Mutating a nanobody against an OmpR/PhoB-type domain

The target, an OmpR/PhoB-type domain-containing protein from Streptomycetaceae: MALRYPRLDALFSDHPAPARRPAPRPAPAPGLVVDTEQRTVTVEGRPVTMPYLEFELLAHLVGNPLRVHSRRQLMENVWGRPDSGDSRTVATHIARIRRKLGPGHREAIATVRQIGYKYDPRLARTA

The starting nanobody: QVQLQESGGGLVQAGGSLRLSCAASGRISSIIAMGWYRQAPGKERELVATIFSDGIIDYADSVRGRFTIARDNAKNTVYLQMNSLNPEDTAVYYCNADWVNEYTDYNREYWGQGTQVTVSS

The site centres on a helical stretch of the target from S87 to R99, flanked by R71, R106 and the region from T111 to Y117. Numbering is sequential along each chain, with no antibody scheme. All structures and outcomes here are predictions, and real binding may differ.

The first candidate is E102D + D105G, both in the nanobody's CDR3. E102 only grazes target S87, while D105 rests against R71 and hydrogen-bonds to Y117 through its backbone. The modelled interface improves. D102 forms a salt bridge with R88, G105 keeps the backbone bond, and neighbouring Y106 gains contacts with target R71 and Q114. The new charge pair and a more flexible loop may both help. Both mutations carry forward.

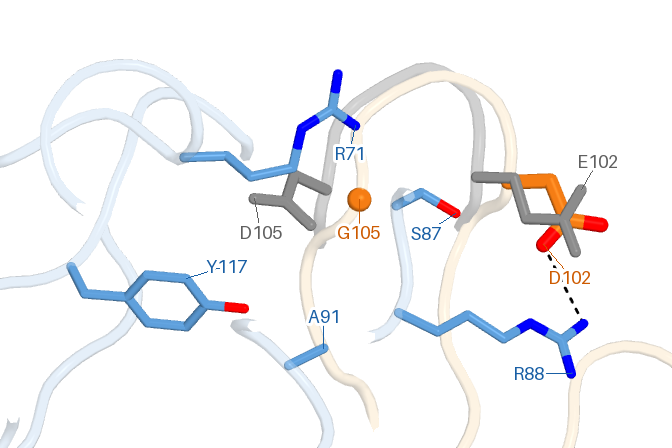
E102D + D105G near target R71, S87, R88 and Y117, with old side chains gray, new ones orange and target residues blue. These views use one predicted model apiece and draw its polar contacts as dashes; the text goes by what most predictions agree on, which may be fewer bonds.

Next comes N96R + V100L + Y106L. In CDR3, N96 hydrogen-bonds to target R99, V100 touches A91, and Y106 lies across R71, T111 and Q114 to Y117. The modelled interface deteriorates sharply, leaving no reliable placement. An arginine facing R99 should be repelled, though either leucine could contribute.

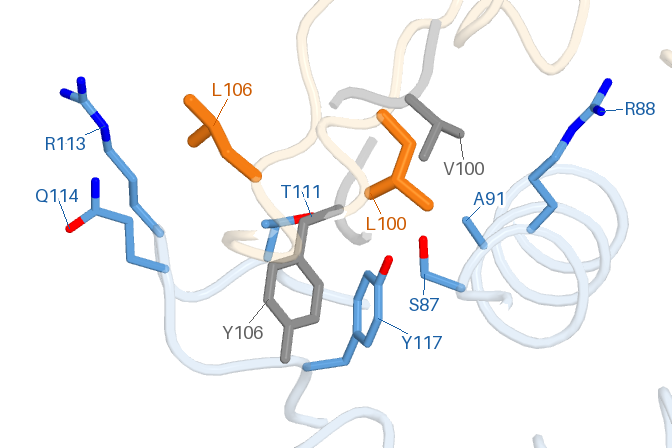
V100L + Y106L near target A91, T111, Q114 and Y117.

S29N + N96S changes a CDR1 serine whose backbone bonds to target R88, along with the asparagine facing R99. There is a large deterioration, and the docking becomes uncertain. Serine may be too short to reach R99, but S29N cannot be excluded.

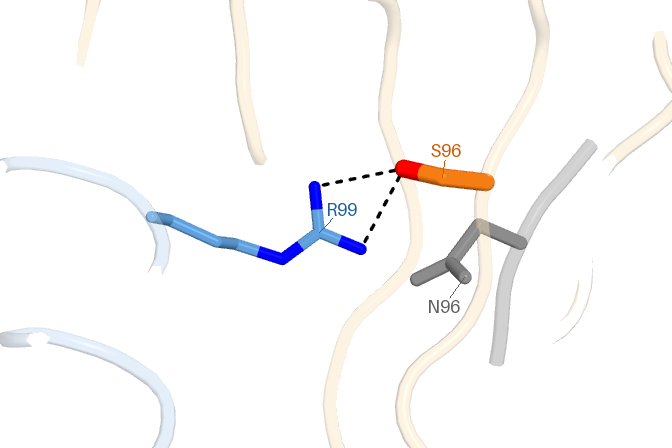
N96S beside target R99.

In F52Y + Y106G, the CDR2 phenylalanine starts against target A95, R96 and R99, and Y106 covers the patch around T111. The modelled interface deteriorates. Y52 retains only R96, and G106 merely brushes T111 and Y117, so lost packing is the likely cost.

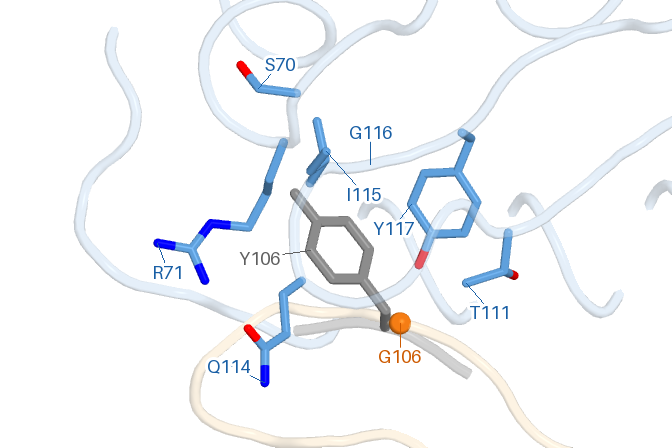
Y106G near target R71, T111 and Y117.

A97K + Y103W alters CDR3 residues with little direct role: A97 skims target R99, and Y103 has no stable partner. The modelled interface deteriorates badly, with no dependable pose. Lysine adds positive charge near R99, and either larger side chain might distort the loop.

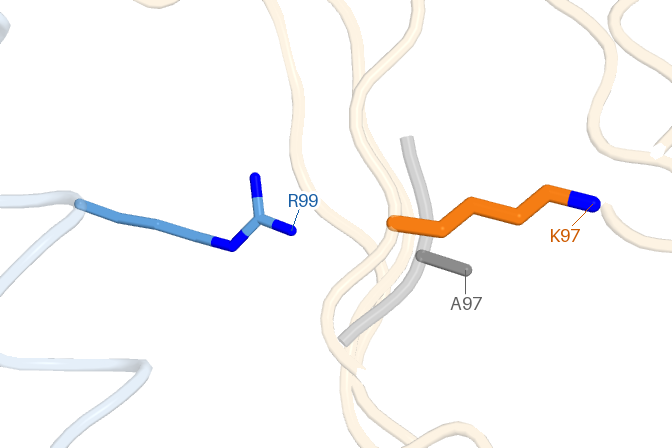
A97K beside target R99.

A33N + I56V + Y106L pairs another replacement of that tyrosine with changes to A33 in CDR1 and I56 in CDR2, which lightly touch target R99 and R96 respectively. The result is a deterioration. N33 and V56 remain peripheral, and L106 keeps much of the packing but loses R71 and the hydrogen bonds. Nanobody T50 also loses its bond to R99, and D98 its contact with A95, so the damage seems distributed.

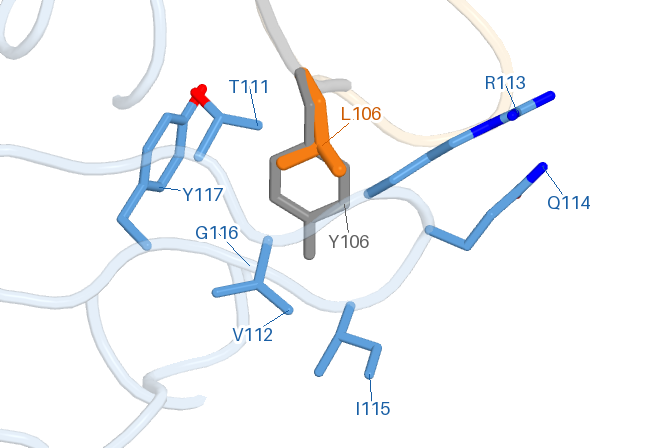
Y106L near target T111 and Q114 to Y117.

S29T + Y103W + E109S involves the backbone contact with target R88, the unengaged Y103, and a CDR3 glutamate salt-bridged to R106. The modelled interface deteriorates greatly, and no arrangement is convincing. Losing the bridge is a plausible cause, although Y103W also appeared in an earlier collapse.

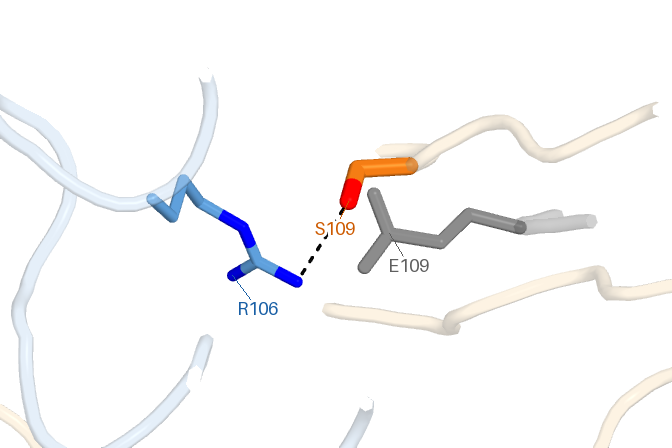
E109S beside target R106.

With I56M + D98R, the old isoleucine grazes target R96 and the CDR3 aspartate sits on A95. A steep deterioration follows, without a trustworthy pose. Reversing the charge so near target R98 and R99 probably causes repulsion.

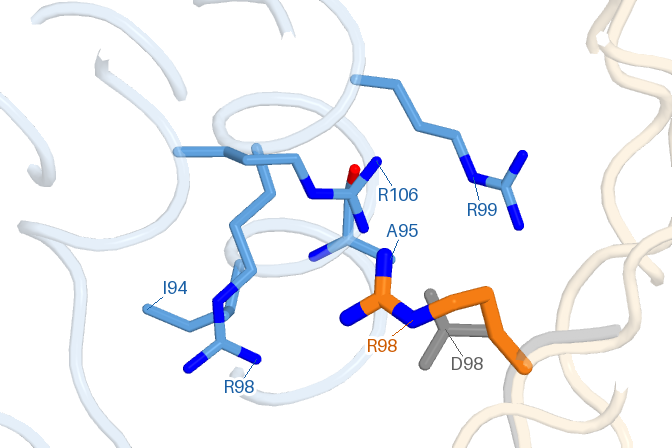
D98R overlaid on the earlier design's pose, near target A95, R98 and R99.

D54N + D98S neutralizes the CDR2 aspartate that bridges to target R96 and the aspartate on A95. The modelled interface deteriorates severely and has no settled geometry. Both groups remain polar, which suggests that charge matters at one or both positions.

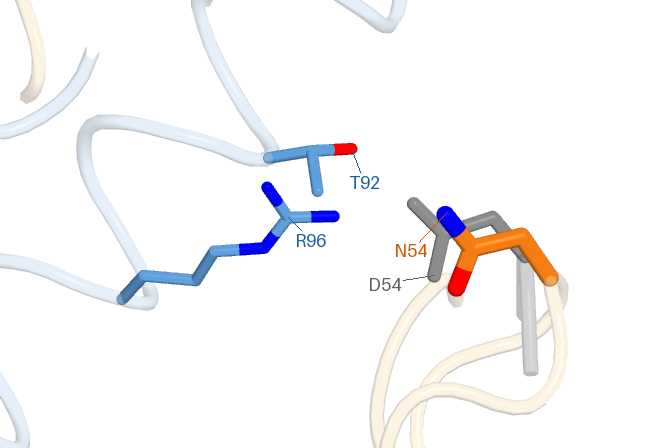
D54N overlaid on the earlier design's pose, near target T92 and R96.

The next candidate is I56T + N96D + N107Q. I56 skims target R96, N96 hydrogen-bonds to R99, and CDR3's N107 bonds to Y117 and the backbone of A91. Here the modelled interface improves. T56 remains marginal, but D96 makes a salt bridge with R99. The longer Q107 keeps its bonds while adding packing on I94 and Y117 and a backbone bond to T111. Nanobody D102 gains a bond to S87, and Y106 shifts from R71 toward R113. Better charge pairing and fuller packing are the likely gains, and all three mutations stay.

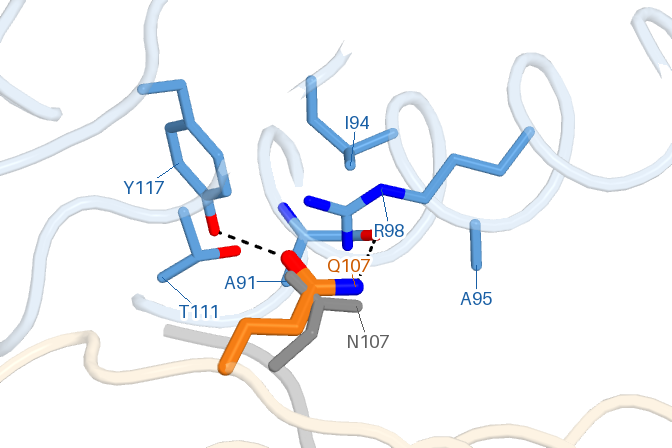
N107Q among target A91, I94, T111 and Y117.

D54S + D98N again replaces the aspartates at target R96 and A95. The modelled interface deteriorates drastically, with no credible docking. Even the similarly shaped asparagine fails to preserve the pose, again pointing to charge without separating the two positions.

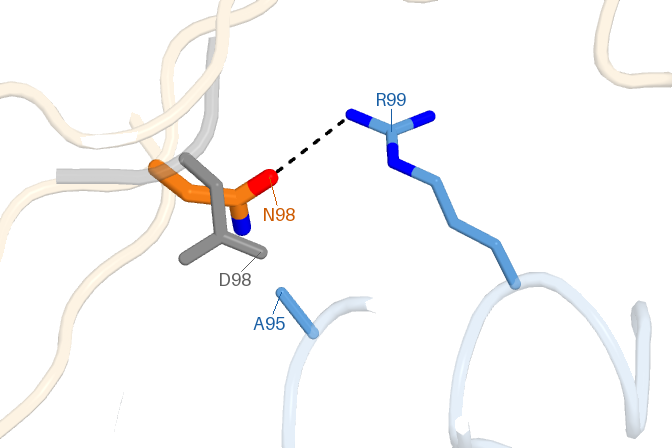
D98N near target A95 and R99.

S29M + D98R changes the serine bonded to target R88 and the aspartate over A95. The deterioration is again large and the pose unresolved. D98R has now fared badly with different partners, strengthening the case for repulsion.

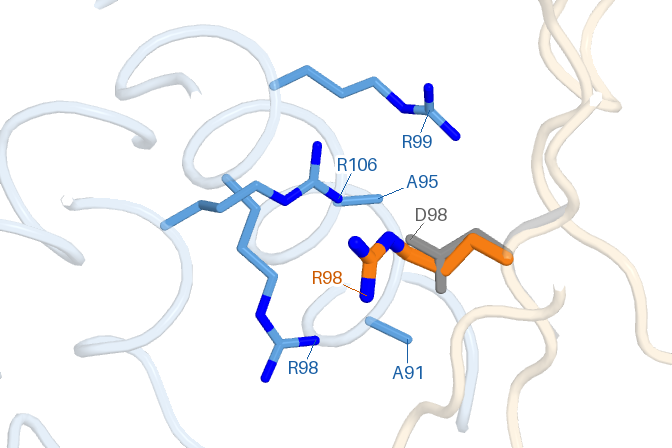
D98R overlaid on the earlier design's pose, near target A95, R99 and R106.

D102E + E109D swaps acid lengths. D102 engages target S87 and R88, and E109 pairs with R106. The modelled interface deteriorates heavily. Both salt bridges survive, while the S87 bond and nanobody Q107's packing on I94 disappear. These modest losses do not fully explain the drop.

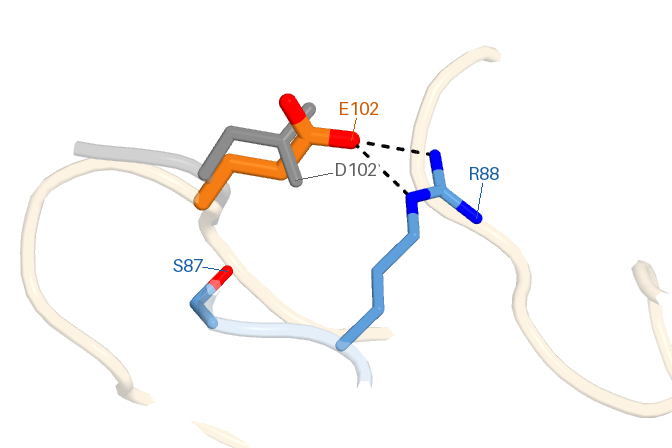
D102E beside target S87 and R88.

D54Y + D102E replaces the aspartates bridging to target R96 and R88. The modelled interface deteriorates. Y54 lies on T92 and hydrogen-bonds to R96, while E102 keeps the R88 bridge and bonds to S87 through its backbone. Nanobody T50 loses its bond to R99. Tyrosine's new contacts may only partly replace the charge pair.

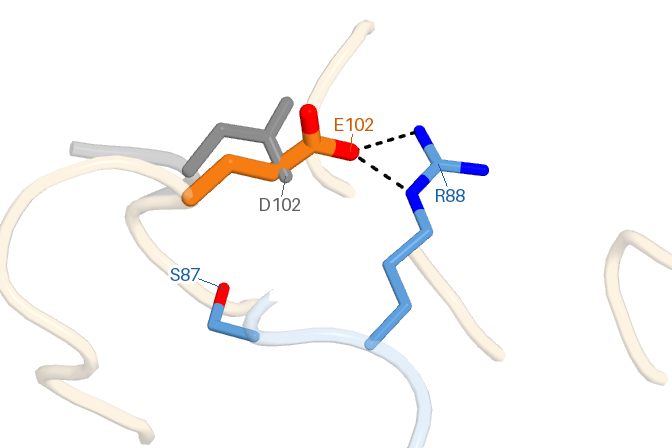
D102E near target S87 and R88.

In D96N + G105D + Y106E, D96 starts bridged to target R99, G105 lightly touches R71 and Y117, and Y106 rests on T111 and R113. The modelled interface holds about level. N96 falls back to a hydrogen bond, but D105 bridges to R71, E106 bridges to R113, and the loop gains backbone bonds to R71. Gains and losses appear to cancel, and the best design so far is unchanged.

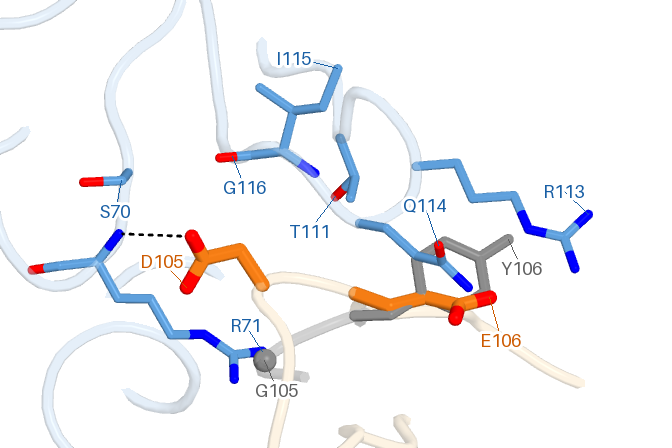
G105D + Y106E near target R71, T111 and R113.

S30G + D102N changes a CDR1 serine that grazes target R88 and the aspartate engaging S87 and R88. The modelled interface improves. G30 stays peripheral. N102 gives up the salt bridge but hydrogen-bonds with S87, including its backbone, and nanobody G105 gains a backbone bond there too. Unlike aspartate, the amide can donate hydrogen bonds, which may seat the loop better, though glycine could also help. Both mutations are kept.

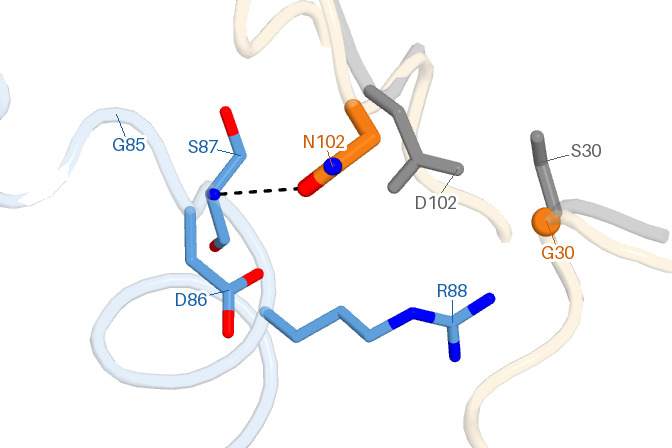
S30G + D102N near target G85 to R88.

I32W + F52I changes the CDR1 isoleucine packed against target R88, A91 and T92, and the phenylalanine on R96. The modelled interface deteriorates sharply, with no clear pose. Tryptophan may crowd the helix, while isoleucine lacks the flat ring that suits stacking against arginine.

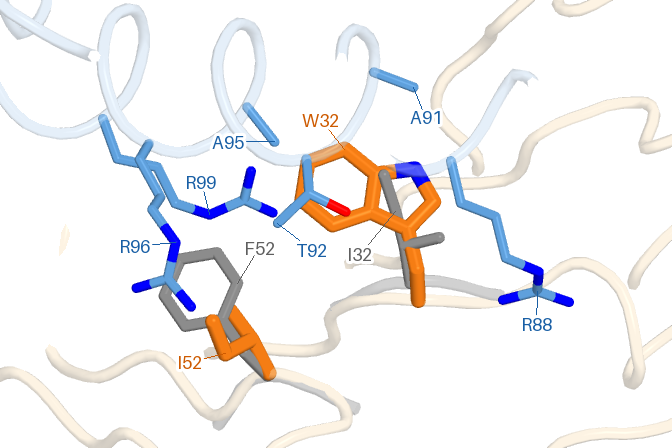
I32W + F52I overlaid on the earlier design's pose, near target A91, T92 and R96.

In I31E + T56N, CDR1's I31 skims target R88, and T56 by now hydrogen-bonds to R96. The modelled interface deteriorates. E31 makes a backbone bond to R88 but no salt bridge, and N56 loses the R96 bond. The backbone bonds from nanobody S29 to R88 and G105 to S87 also go, suggesting the loops shift.

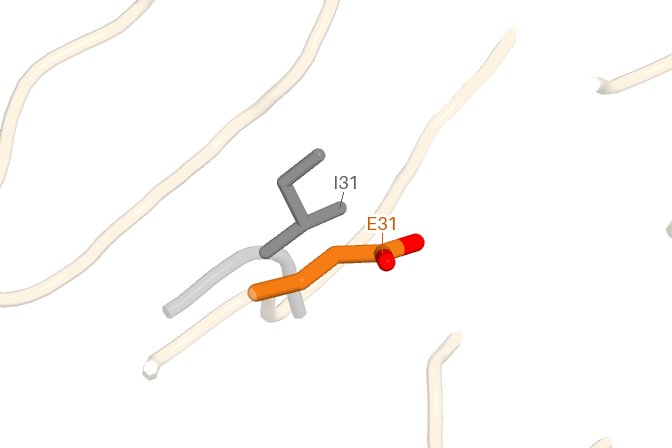
I31E, with no target residue close enough to be drawn.

The best design overall carries S30G + I56T + N96D + E102N + D105G + N107Q. Its modelled interface is confidently placed and greatly improved over the start: QVQLQESGGGLVQAGGSLRLSCAASGRISGIIAMGWYRQAPGKERELVATIFSDGTIDYADSVRGRFTIARDNAKNTVYLQMNSLNPEDTAVYYCDADWVNNYTGYQREYWGQGTQVTVSS

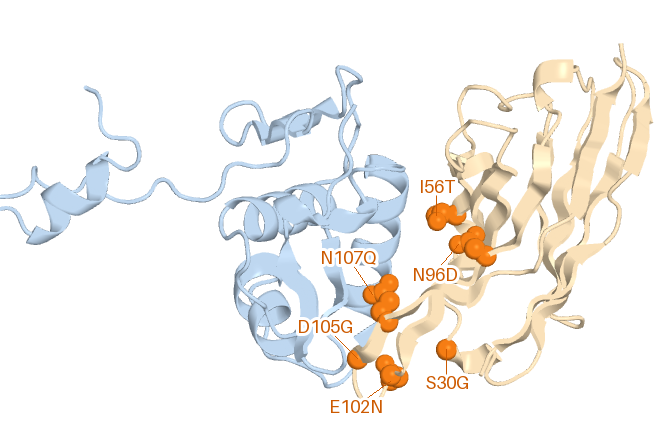
The final complex, with the target pale blue, the nanobody pale orange and side chains that differ from the start as orange spheres.

The predictions favor a nanobody that meets this target's arginines with well-placed acids: D54 at R96, D96 and D98 at R99, and E109 at R99 and R106. Framework residues assist, with Y37 bonding to target R106, E44 pairing with R125, and L47 and T50 lying against R99. Moderate-sized hydrophobic residues at nanobody 32 and 100 cover target A91, while F52 and T56 meet R96. In CDR3, the favored combination has a short amide at 102 and glycine at 105 facing target S87, and glutamine at 107 reaching I94 and Y117. Position 106 suits tyrosine, or glutamate in a combination that pairs it with target R113.

The predictions argue against positive charge at nanobody 96 to 98, removing the acids at 54, 98 or 109, shortening E109, and tryptophan at 32 or 103. Extra acid is not automatically useful, as positions 31 and 102 suggest. Every candidate combines mutations, so these preferences for individual positions remain inferences.